Interviewer: The target is a bacterial molybdenum-pterin-binding protein, possibly just one domain of it: MRYQIKYKVWLEKDGEIIMGLGREKLLKEIQKQGSISKAAKELGISYKKAWSFLKAMEKRLGTKLVETKRGGEKGGGAVLTEEAQKLIKEFEKLVKRFEGVKKRAESNG

The starting nanobody, numbered sequentially, is: QVQLVESGGGLVQAGGSLRLSCAASGSDISKYRTGWYRQAPGKQRELVAAINSLGWIAYADSVKGRFTLSRDNAKNTVYLQMNSLKPEDTAVYYCNVFNGDDYWGQGTQVTVSS

Here is the predicted structure of the unmutated complex.
Amino acid sequence: MRYQIKYKVWLEKDGEIIMGLGREKLLKEIQKQGSISKAAKELGISYKKAWSFLKAMEKRLGTKLVETKRGGEKGGGAVLTEEAQKLIKEFEKLVKRFEGVKKRAESNG
Amino acid sequence: QVQLVESGGGLVQAGGSLRLSCAASGSDISKYRTGWYRQAPGKQRELVAAINSLGWIAYADSVKGRFTLSRDNAKNTVYLQMNSLKPEDTAVYYCNVFNGDDYWGQGTQVTVSS
Repeated sequence: MRYQIKYKVWLEKDGEIIMGLGREKLLKEIQKQGSISKAAKELGISYKKAWSFLKAMEKRLGTKLVETKRGGEKGGGAVLTEEAQKLIKEFEKLVKRFEGVKKRAESNG
Repeated sequence: QVQLVESGGGLVQAGGSLRLSCAASGSDISKYRTGWYRQAPGKQRELVAAINSLGWIAYADSVKGRFTLSRDNAKNTVYLQMNSLKPEDTAVYYCNVFNGDDYWGQGTQVTVSS
């Protein structure tokens, strides 16, 4: 039988989502653009939505994921914290393991 | 209401050590990012070290290998062991708790003489 295996993986803390593919893309785009506003635009979501995702993640994790630059401008300079970079790295490590399992299972079939 | 009380600051000679303490009340710091920021005259406040509910610790590059952050959940207290102090470490050090909003202590002065 020939079929493709699909999977989804996300992380939860106390029953609430703290990381998934969409949230990872948001963090990575913020890092690339240096701006939450520009990252939201590149991902095709509103600034309000991007901010909402980010704030929910921070609250659920009990940590800061983005440091904003002084000056107070909307969507001004933004950098990922070390915690955000670690979260991305750990999530990618898990996804890579799941991808390996998928490929082995598809190879054996 | 979250209250943060810092202690342990002072004057120390370059190469010396200090240990800062921050006792929290009104909030369980094991659930939130807690740590230290510092501000030197004429400079903006910057991260020194922070620990979150997962036990992950972040350090500023300028202090890695010299400063050690630790947390005692039973005492609701966070500590910053500062070794090999340099004059550029001179600043007011602020305890911080982040639960979506930042809460700050009054600050404690650290002065490192050459």

Designer: All structures and binding changes here are computed, not measured, and reflect how a prediction rates each variant's interface.

Interviewer: The starting nanobody is our template, and the first mutant is L54D+A58L+F98I. In its CDR2, Leu54 grazes target Lys13 and Leu61, and Ala58 rests against Glu82. In CDR3, Phe98 lies on target Glu58, Thr63 and Lys64. Where is this mutant predicted to land relative to the template?

Designer: Below it, with no reliable binding mode. Losing the broad Phe98 ring may matter, but the three changes cannot be separated.

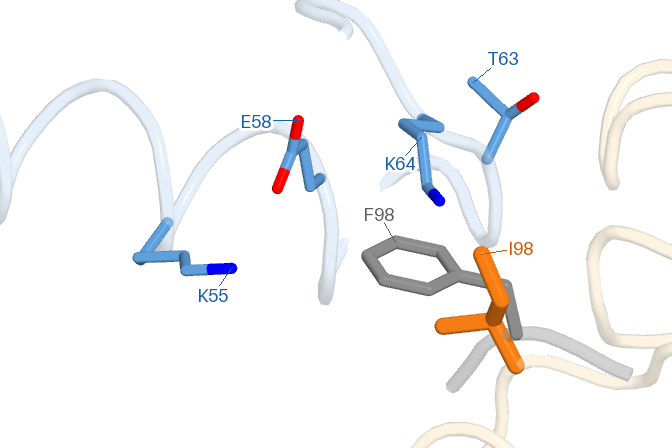
F98I, overlaid on the template's pose, near target Lys55, Glu58, Thr63 and Lys64, with the old side chain gray, the new one orange and target residues blue. Throughout, dashed lines are the polar contacts of just the one model drawn; the description keeps to bonds found in a majority of the models.

Interviewer: Is L54I alone, at that light contact with target Lys13 and Leu61, predicted to be an improvement?

Designer: No, a step backward. The nanobody cannot be placed with confidence, so no contacts explain why such a conservative change costs anything here.

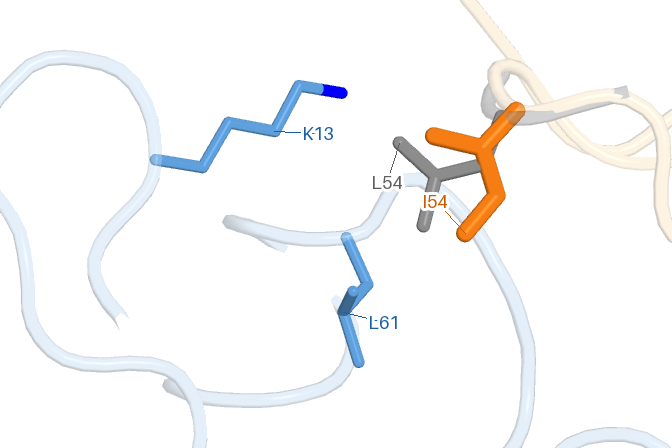
L54I beside target Lys13 and Leu61.

Interviewer: Take K31Q+W56F+D102Y. Binder Lys31, in CDR1, brushes target Gly62, Trp56 in CDR2 covers Glu83, Lys86 and Leu87, and Asp102 in CDR3 forms a salt bridge with Lys64. Would predicted binding suffer?

Designer: Yes, it would, and the pose is uncertain. Shrinking the ring and removing the charge pair are both plausible causes.

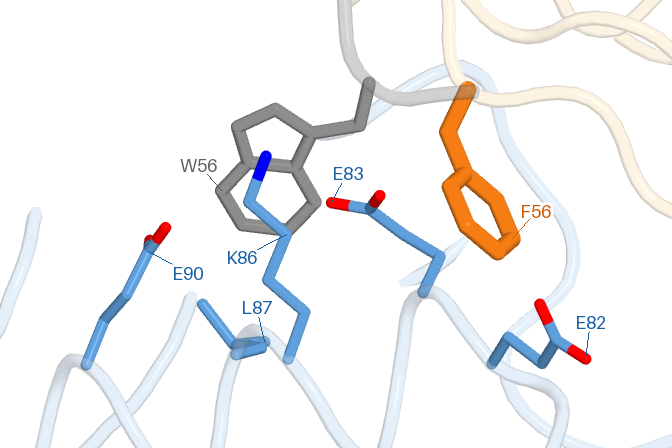
W56F with target Glu82, Glu83, Lys86, Leu87 and Glu90.

Interviewer: S53G+Y59R alters CDR2, where Ser53 hydrogen-bonds to the backbone of target Leu61 and the Tyr59 backbone bonds to Glu82. Does it make a weaker binder in the prediction?

Designer: Not weaker; far stronger, in fact, and it becomes the template. Gly53 just skims target Gly62, while Arg59 keeps the backbone bond. Glycine may let the turn settle more comfortably, and a positive charge may suit acidic Glu82, though no salt bridge appears. Either change could be responsible.

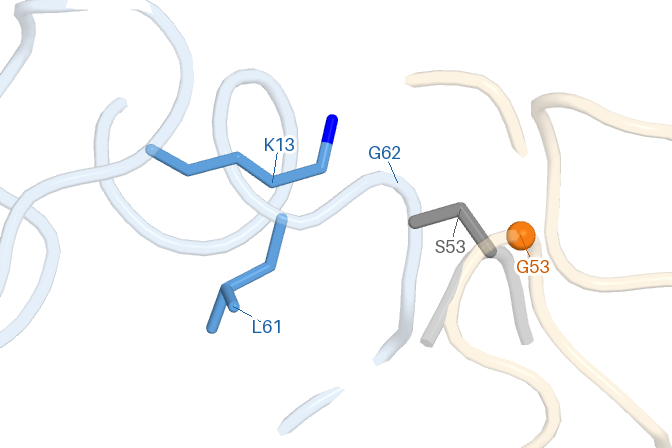
S53G with target Lys13, Leu61 and Gly62.

Interviewer: In Y32D+L54Y, binder Tyr32 in CDR1 starts with only a faint contact to target Gly62, as Leu54 does with Lys13 and Leu61. Where does the prediction place it?

Designer: Below the template. Asp32 stays marginal, and Tyr54 now leans on target Leu61. The contacts don't explain the loss, but extra packing evidently guarantees nothing.

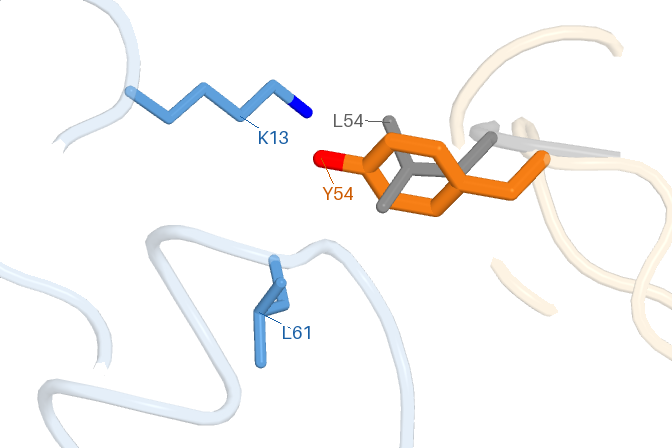
L54Y beside target Lys13 and Leu61.

Interviewer: Is A58Y, which replaces the binder's methyl group against target Glu82, a predicted improvement?

Designer: No, a large step backward, with no dependable pose. Alanine probably fits a tight gap against that helix, where a tyrosine ring has no room.

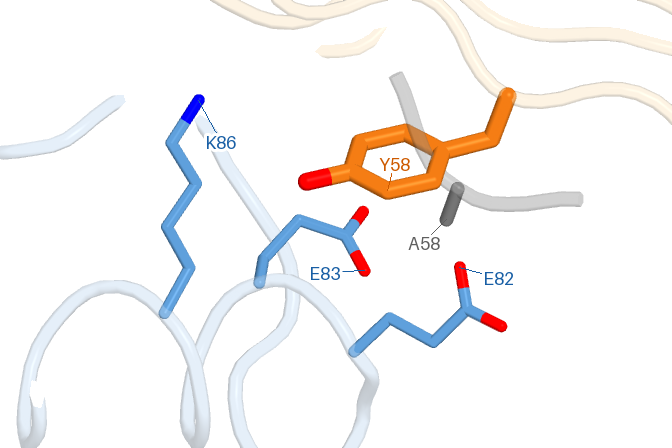
A58Y near target Glu82, Glu83 and Lys86.

Interviewer: With A58L+R59P, both binder residues facing target Glu82 change: Ala58, which packs against it, and Arg59, whose backbone bonds to it. Would modelled binding suffer?

Designer: Yes, badly, and no convincing complex emerges. Leucine may crowd the gap, and proline lacks the backbone NH that would donate a hydrogen bond to a carboxylate. Either could suffice.

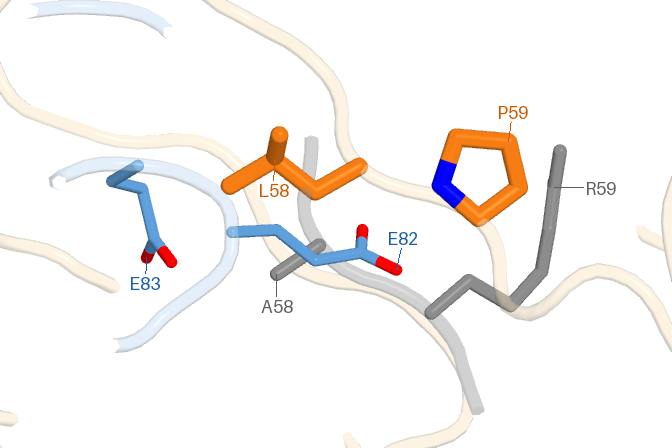
A58L+R59P near target Glu82 and Glu83.

Interviewer: F98Y adds a hydroxyl to the binder ring lying on target Glu58, Thr63 and Lys64. Is that expected to weaken binding?

Designer: No, it is predicted to strengthen it, and this is the new template. Tyr98 keeps the packing and hydrogen-bonds to target Lys55 and Glu58. Binder Gly53 also gains a backbone-to-backbone bond with Gly62. A ring with a polar tip seems well matched to this charged patch.

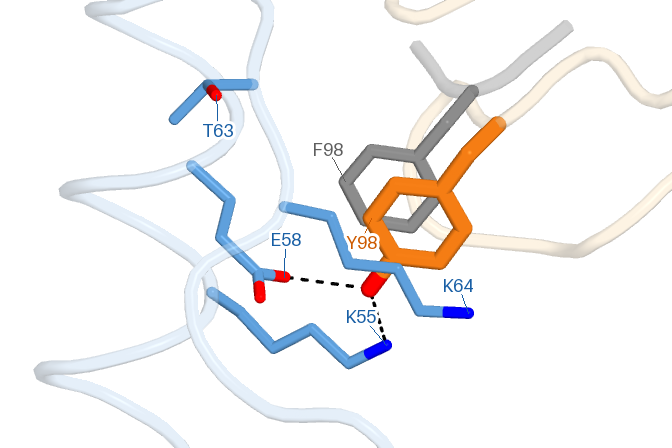
F98Y with target Lys55, Glu58, Thr63 and Lys64.

Interviewer: On this template, where is A58Y predicted to land, again replacing the alanine against target Glu82?

Designer: Far below it. The nanobody docks differently, with Tyr58 against target Lys32. That fits the idea that the original arrangement cannot accommodate a ring here.

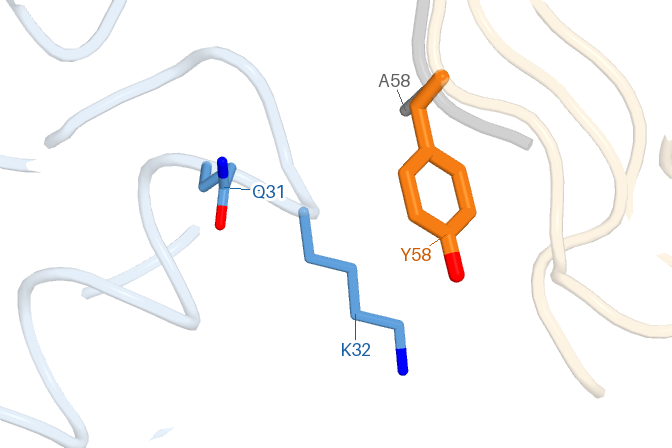
A58Y near target Gln31 and Lys32, with the template overlaid on the mutant's pose.

Interviewer: Y98G removes the binder side chain that bonds to target Lys55 and Glu58 and packs across Glu58, Thr63 and Lys64. Does the prediction call that an improvement?

Designer: No, a major setback, leaving the pose unresolved. Glycine presumably leaves that surface uncovered and may loosen CDR3 as well.

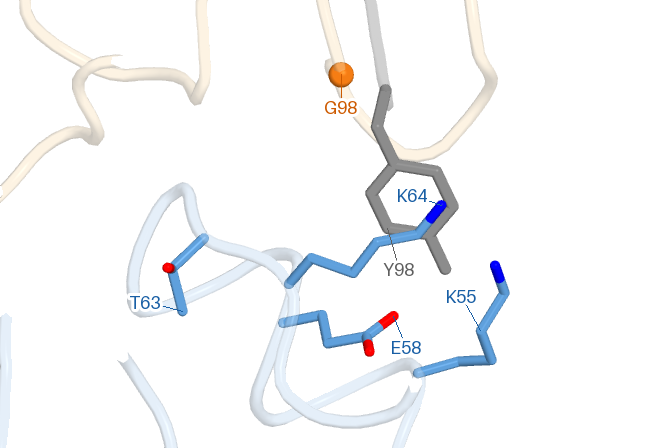
Y98G with target Lys55, Glu58, Thr63 and Lys64.

Interviewer: Consider Y32L+L54I+D101K. Binder Tyr32 grazes target Gly62, Leu54 grazes Lys13 and Leu61, and Asp101 in CDR3 has no stable contact. Would computed binding suffer?

Designer: No, it would actually improve, so all three changes enter the template. Ile54 now sits firmly against target Lys13 and Leu61, while Leu32 stays peripheral and Lys101 makes no lasting contact. That packing may help, but L54I alone hurt the starting design, so any benefit would depend on its surroundings.

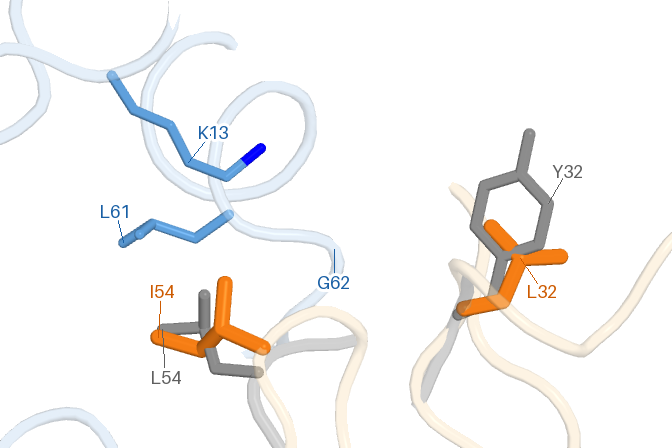
L54I and Y32L with target Lys13, Leu61 and Gly62.

Interviewer: Binder Arg59 holds target Glu82 through its backbone. Does R59K make a weaker binder, as modelled?

Designer: Not weaker, just equivalent, and the template keeps arginine. Lys59 preserves both the backbone bond and the positive charge, so the arginine's particular shape seems unnecessary.

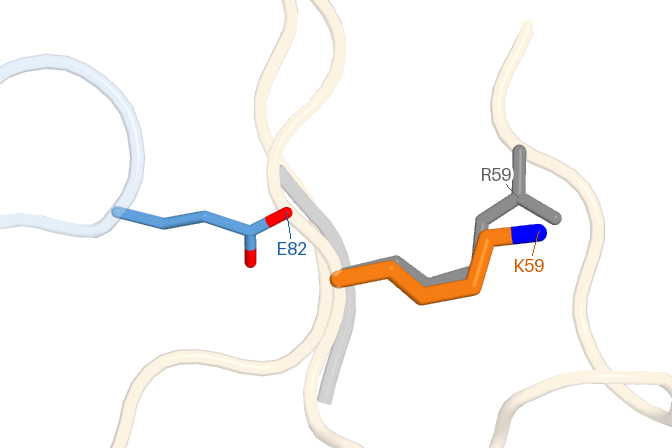
R59K beside target Glu82.

Interviewer: In the template's CDR2, Asn52 both hydrogen-bonds to and packs against target Thr63. Where is N52Q expected to land?

Designer: Far below, without a trustworthy pose. Glutamine offers the same amide one carbon farther out, which suggests the site demands a precise reach.

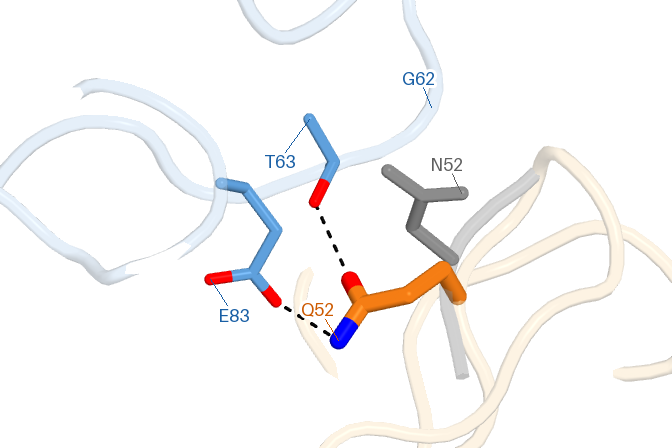
N52Q with target Gly62, Thr63 and Glu83.

Interviewer: Next is G53D+I54M+Y98V. Binder Gly53 bonds backbone to backbone with target Gly62, and Ile54 packs against Lys13 and Leu61. Tyr98 bonds to Glu58 and covers it, Thr63 and Lys64. Is this a predicted improvement?

Designer: No, a steep decline, with no clear docking arrangement. Valine probably cannot cover what the ring does, and aspartate puts a charge close to the target's backbone, but no single change can be blamed.

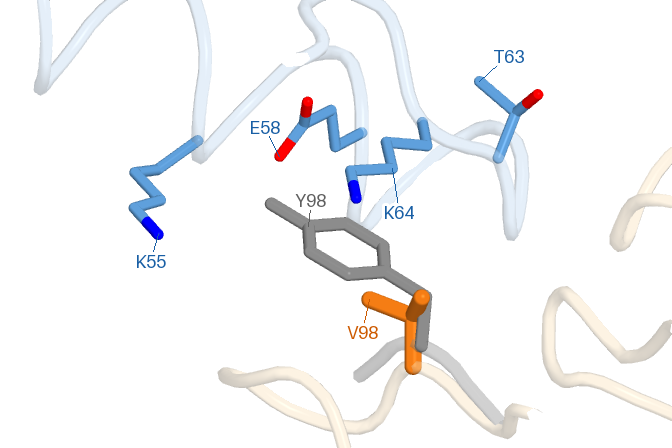
Y98V, overlaid on the template's pose, with target Lys55, Glu58, Thr63 and Lys64.

Interviewer: Y98F takes away the binder hydroxyl that bonds to target Glu58. Would predicted binding suffer?

Designer: No, it would hold steady, and tyrosine stays. Phe98 still covers target Glu58, Thr63 and Lys64, although the side-chain bond goes, as does one from the binder's Gly100 backbone to Lys55. The hydroxyl helped an earlier template, but here the ring appears to be enough.

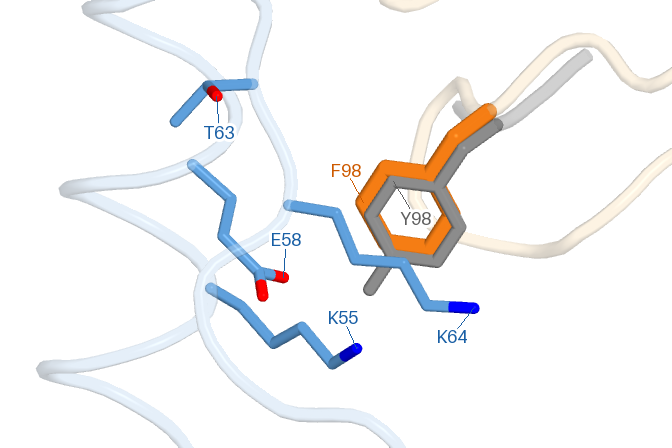
Y98F with target Lys55, Glu58, Thr63 and Lys64.

Interviewer: Does Y98L, replacing that same ring over target Glu58, Thr63 and Lys64, give a weaker predicted binder?

Designer: Yes, a weaker one. Leu98 reaches only Lys64, the Gly100 bond to target Lys55 is lost, and binder Arg33 comes close to the like-charged Lys64. Since phenylalanine loses that bond too without penalty, the smaller footprint is the likelier cause.

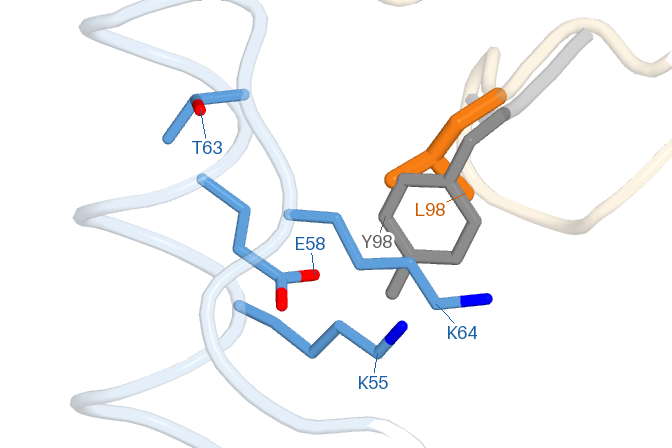
Y98L with target Lys55, Glu58, Thr63 and Lys64.

Interviewer: G53A+R59K+G100P changes three binder residues whose backbones bond to target Gly62, Glu82 and Lys55, respectively. Where does it land in the prediction?

Designer: On par, so the template is unchanged. All three bonds survive, and Ala53 adds packing against Gly62. However, binder Ile54 loses its packing on Lys13 and Leu61, and Arg33 nears target Lys64. Gains and losses may cancel, or the preserved backbone bonds may simply matter more.

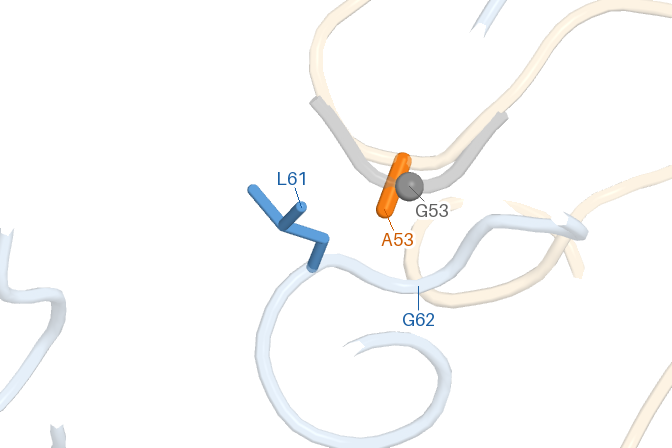
G53A beside target Leu61 and Gly62.

Interviewer: Is N52I, at the binder asparagine that bonds to and rests on target Thr63, predicted to improve on the template?

Designer: No, it is a long step backward, and the placement is unreliable. Isoleucine is branched and cannot make that hydrogen bond. Together with glutamine, it suggests that both size and polarity count.

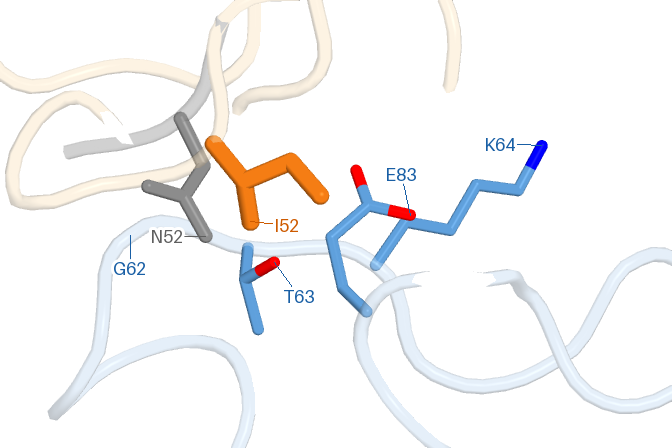
N52I, overlaid on the template's pose, with target Gly62, Thr63, Lys64 and Glu83.

Interviewer: W56R+Y98G replaces binder Trp56, on target Glu83, Lys86 and Leu87, and Tyr98, on Glu58, Thr63 and Lys64. Would binding be expected to suffer?

Designer: Yes, severely, with no credible pose. Two broad packing surfaces go at once. Y98G was already very damaging alone, so this says little about arginine at 56.

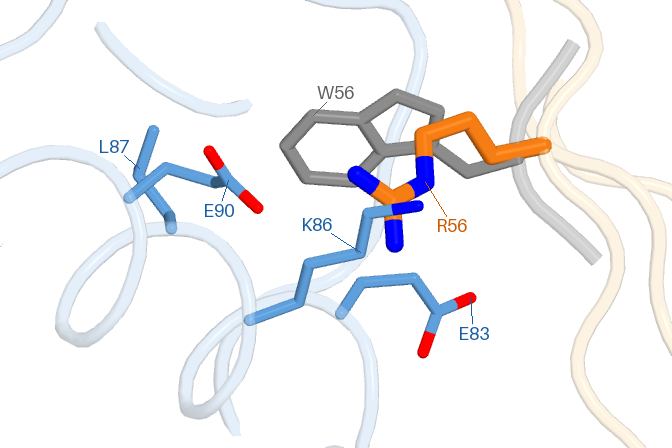
W56R, overlaid on the template's pose, with target Glu83, Lys86, Leu87 and Glu90.

Interviewer: Which design comes out best overall?

Designer: The template carrying Y32L+S53G+L54I+Y59R+F98Y+D101K. It has a confidently modelled interface and is predicted to bind far better than the start: QVQLVESGGGLVQAGGSLRLSCAASGSDISKLRTGWYRQAPGKQRELVAAINGIGWIARADSVKGRFTLSRDNAKNTVYLQMNSLKPEDTAVYYCNVYNGKDYWGQGTQVTVSS

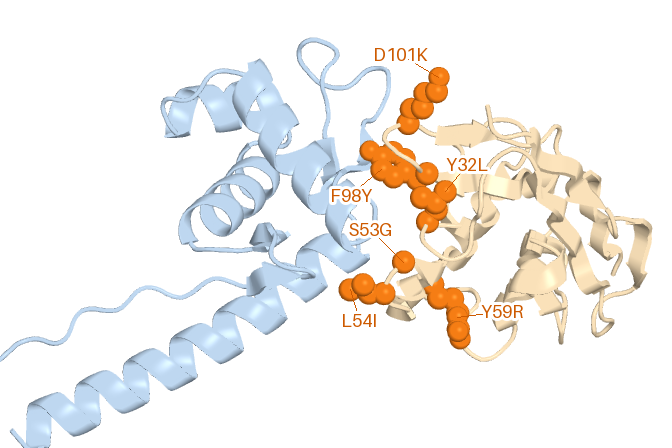
The final complex, with the target pale blue, the binder pale orange and side chains that differ from the start as orange spheres.

Interviewer: What does this target want from a binder?

Designer: The predictions favor a close fit around its Gly62-Thr63-Lys64 loop, with aromatic rings on the neighboring helices. At binder position 98, tyrosine or phenylalanine spans target Glu58, Thr63 and Lys64. Asn52 supplies a short polar contact to Thr63. Position 53 suits glycine, and apparently alanine, with its backbone bonded to Gly62. Against target Glu82, the favored arrangement is a small Ala58 followed by arginine or lysine at 59, making a backbone bond.

Other modelled contacts look worth keeping, though no mutant isolates them. Binder Trp56 covers target Glu83, Lys86 and Leu87. Arg33 bonds to the Gly62 backbone and pairs with Glu83, Asp102 pairs with Lys64, framework Tyr37 bonds to Glu67, and the Gly100 backbone bonds to Lys55. Ile54 packs against Lys13 and Leu61, but its value seems to depend on context.

The predictions argue against bulk at 58, a longer or nonpolar residue at 52, and losing the ring at 98. Proline at 59 is also suspect, although it appears only alongside another change.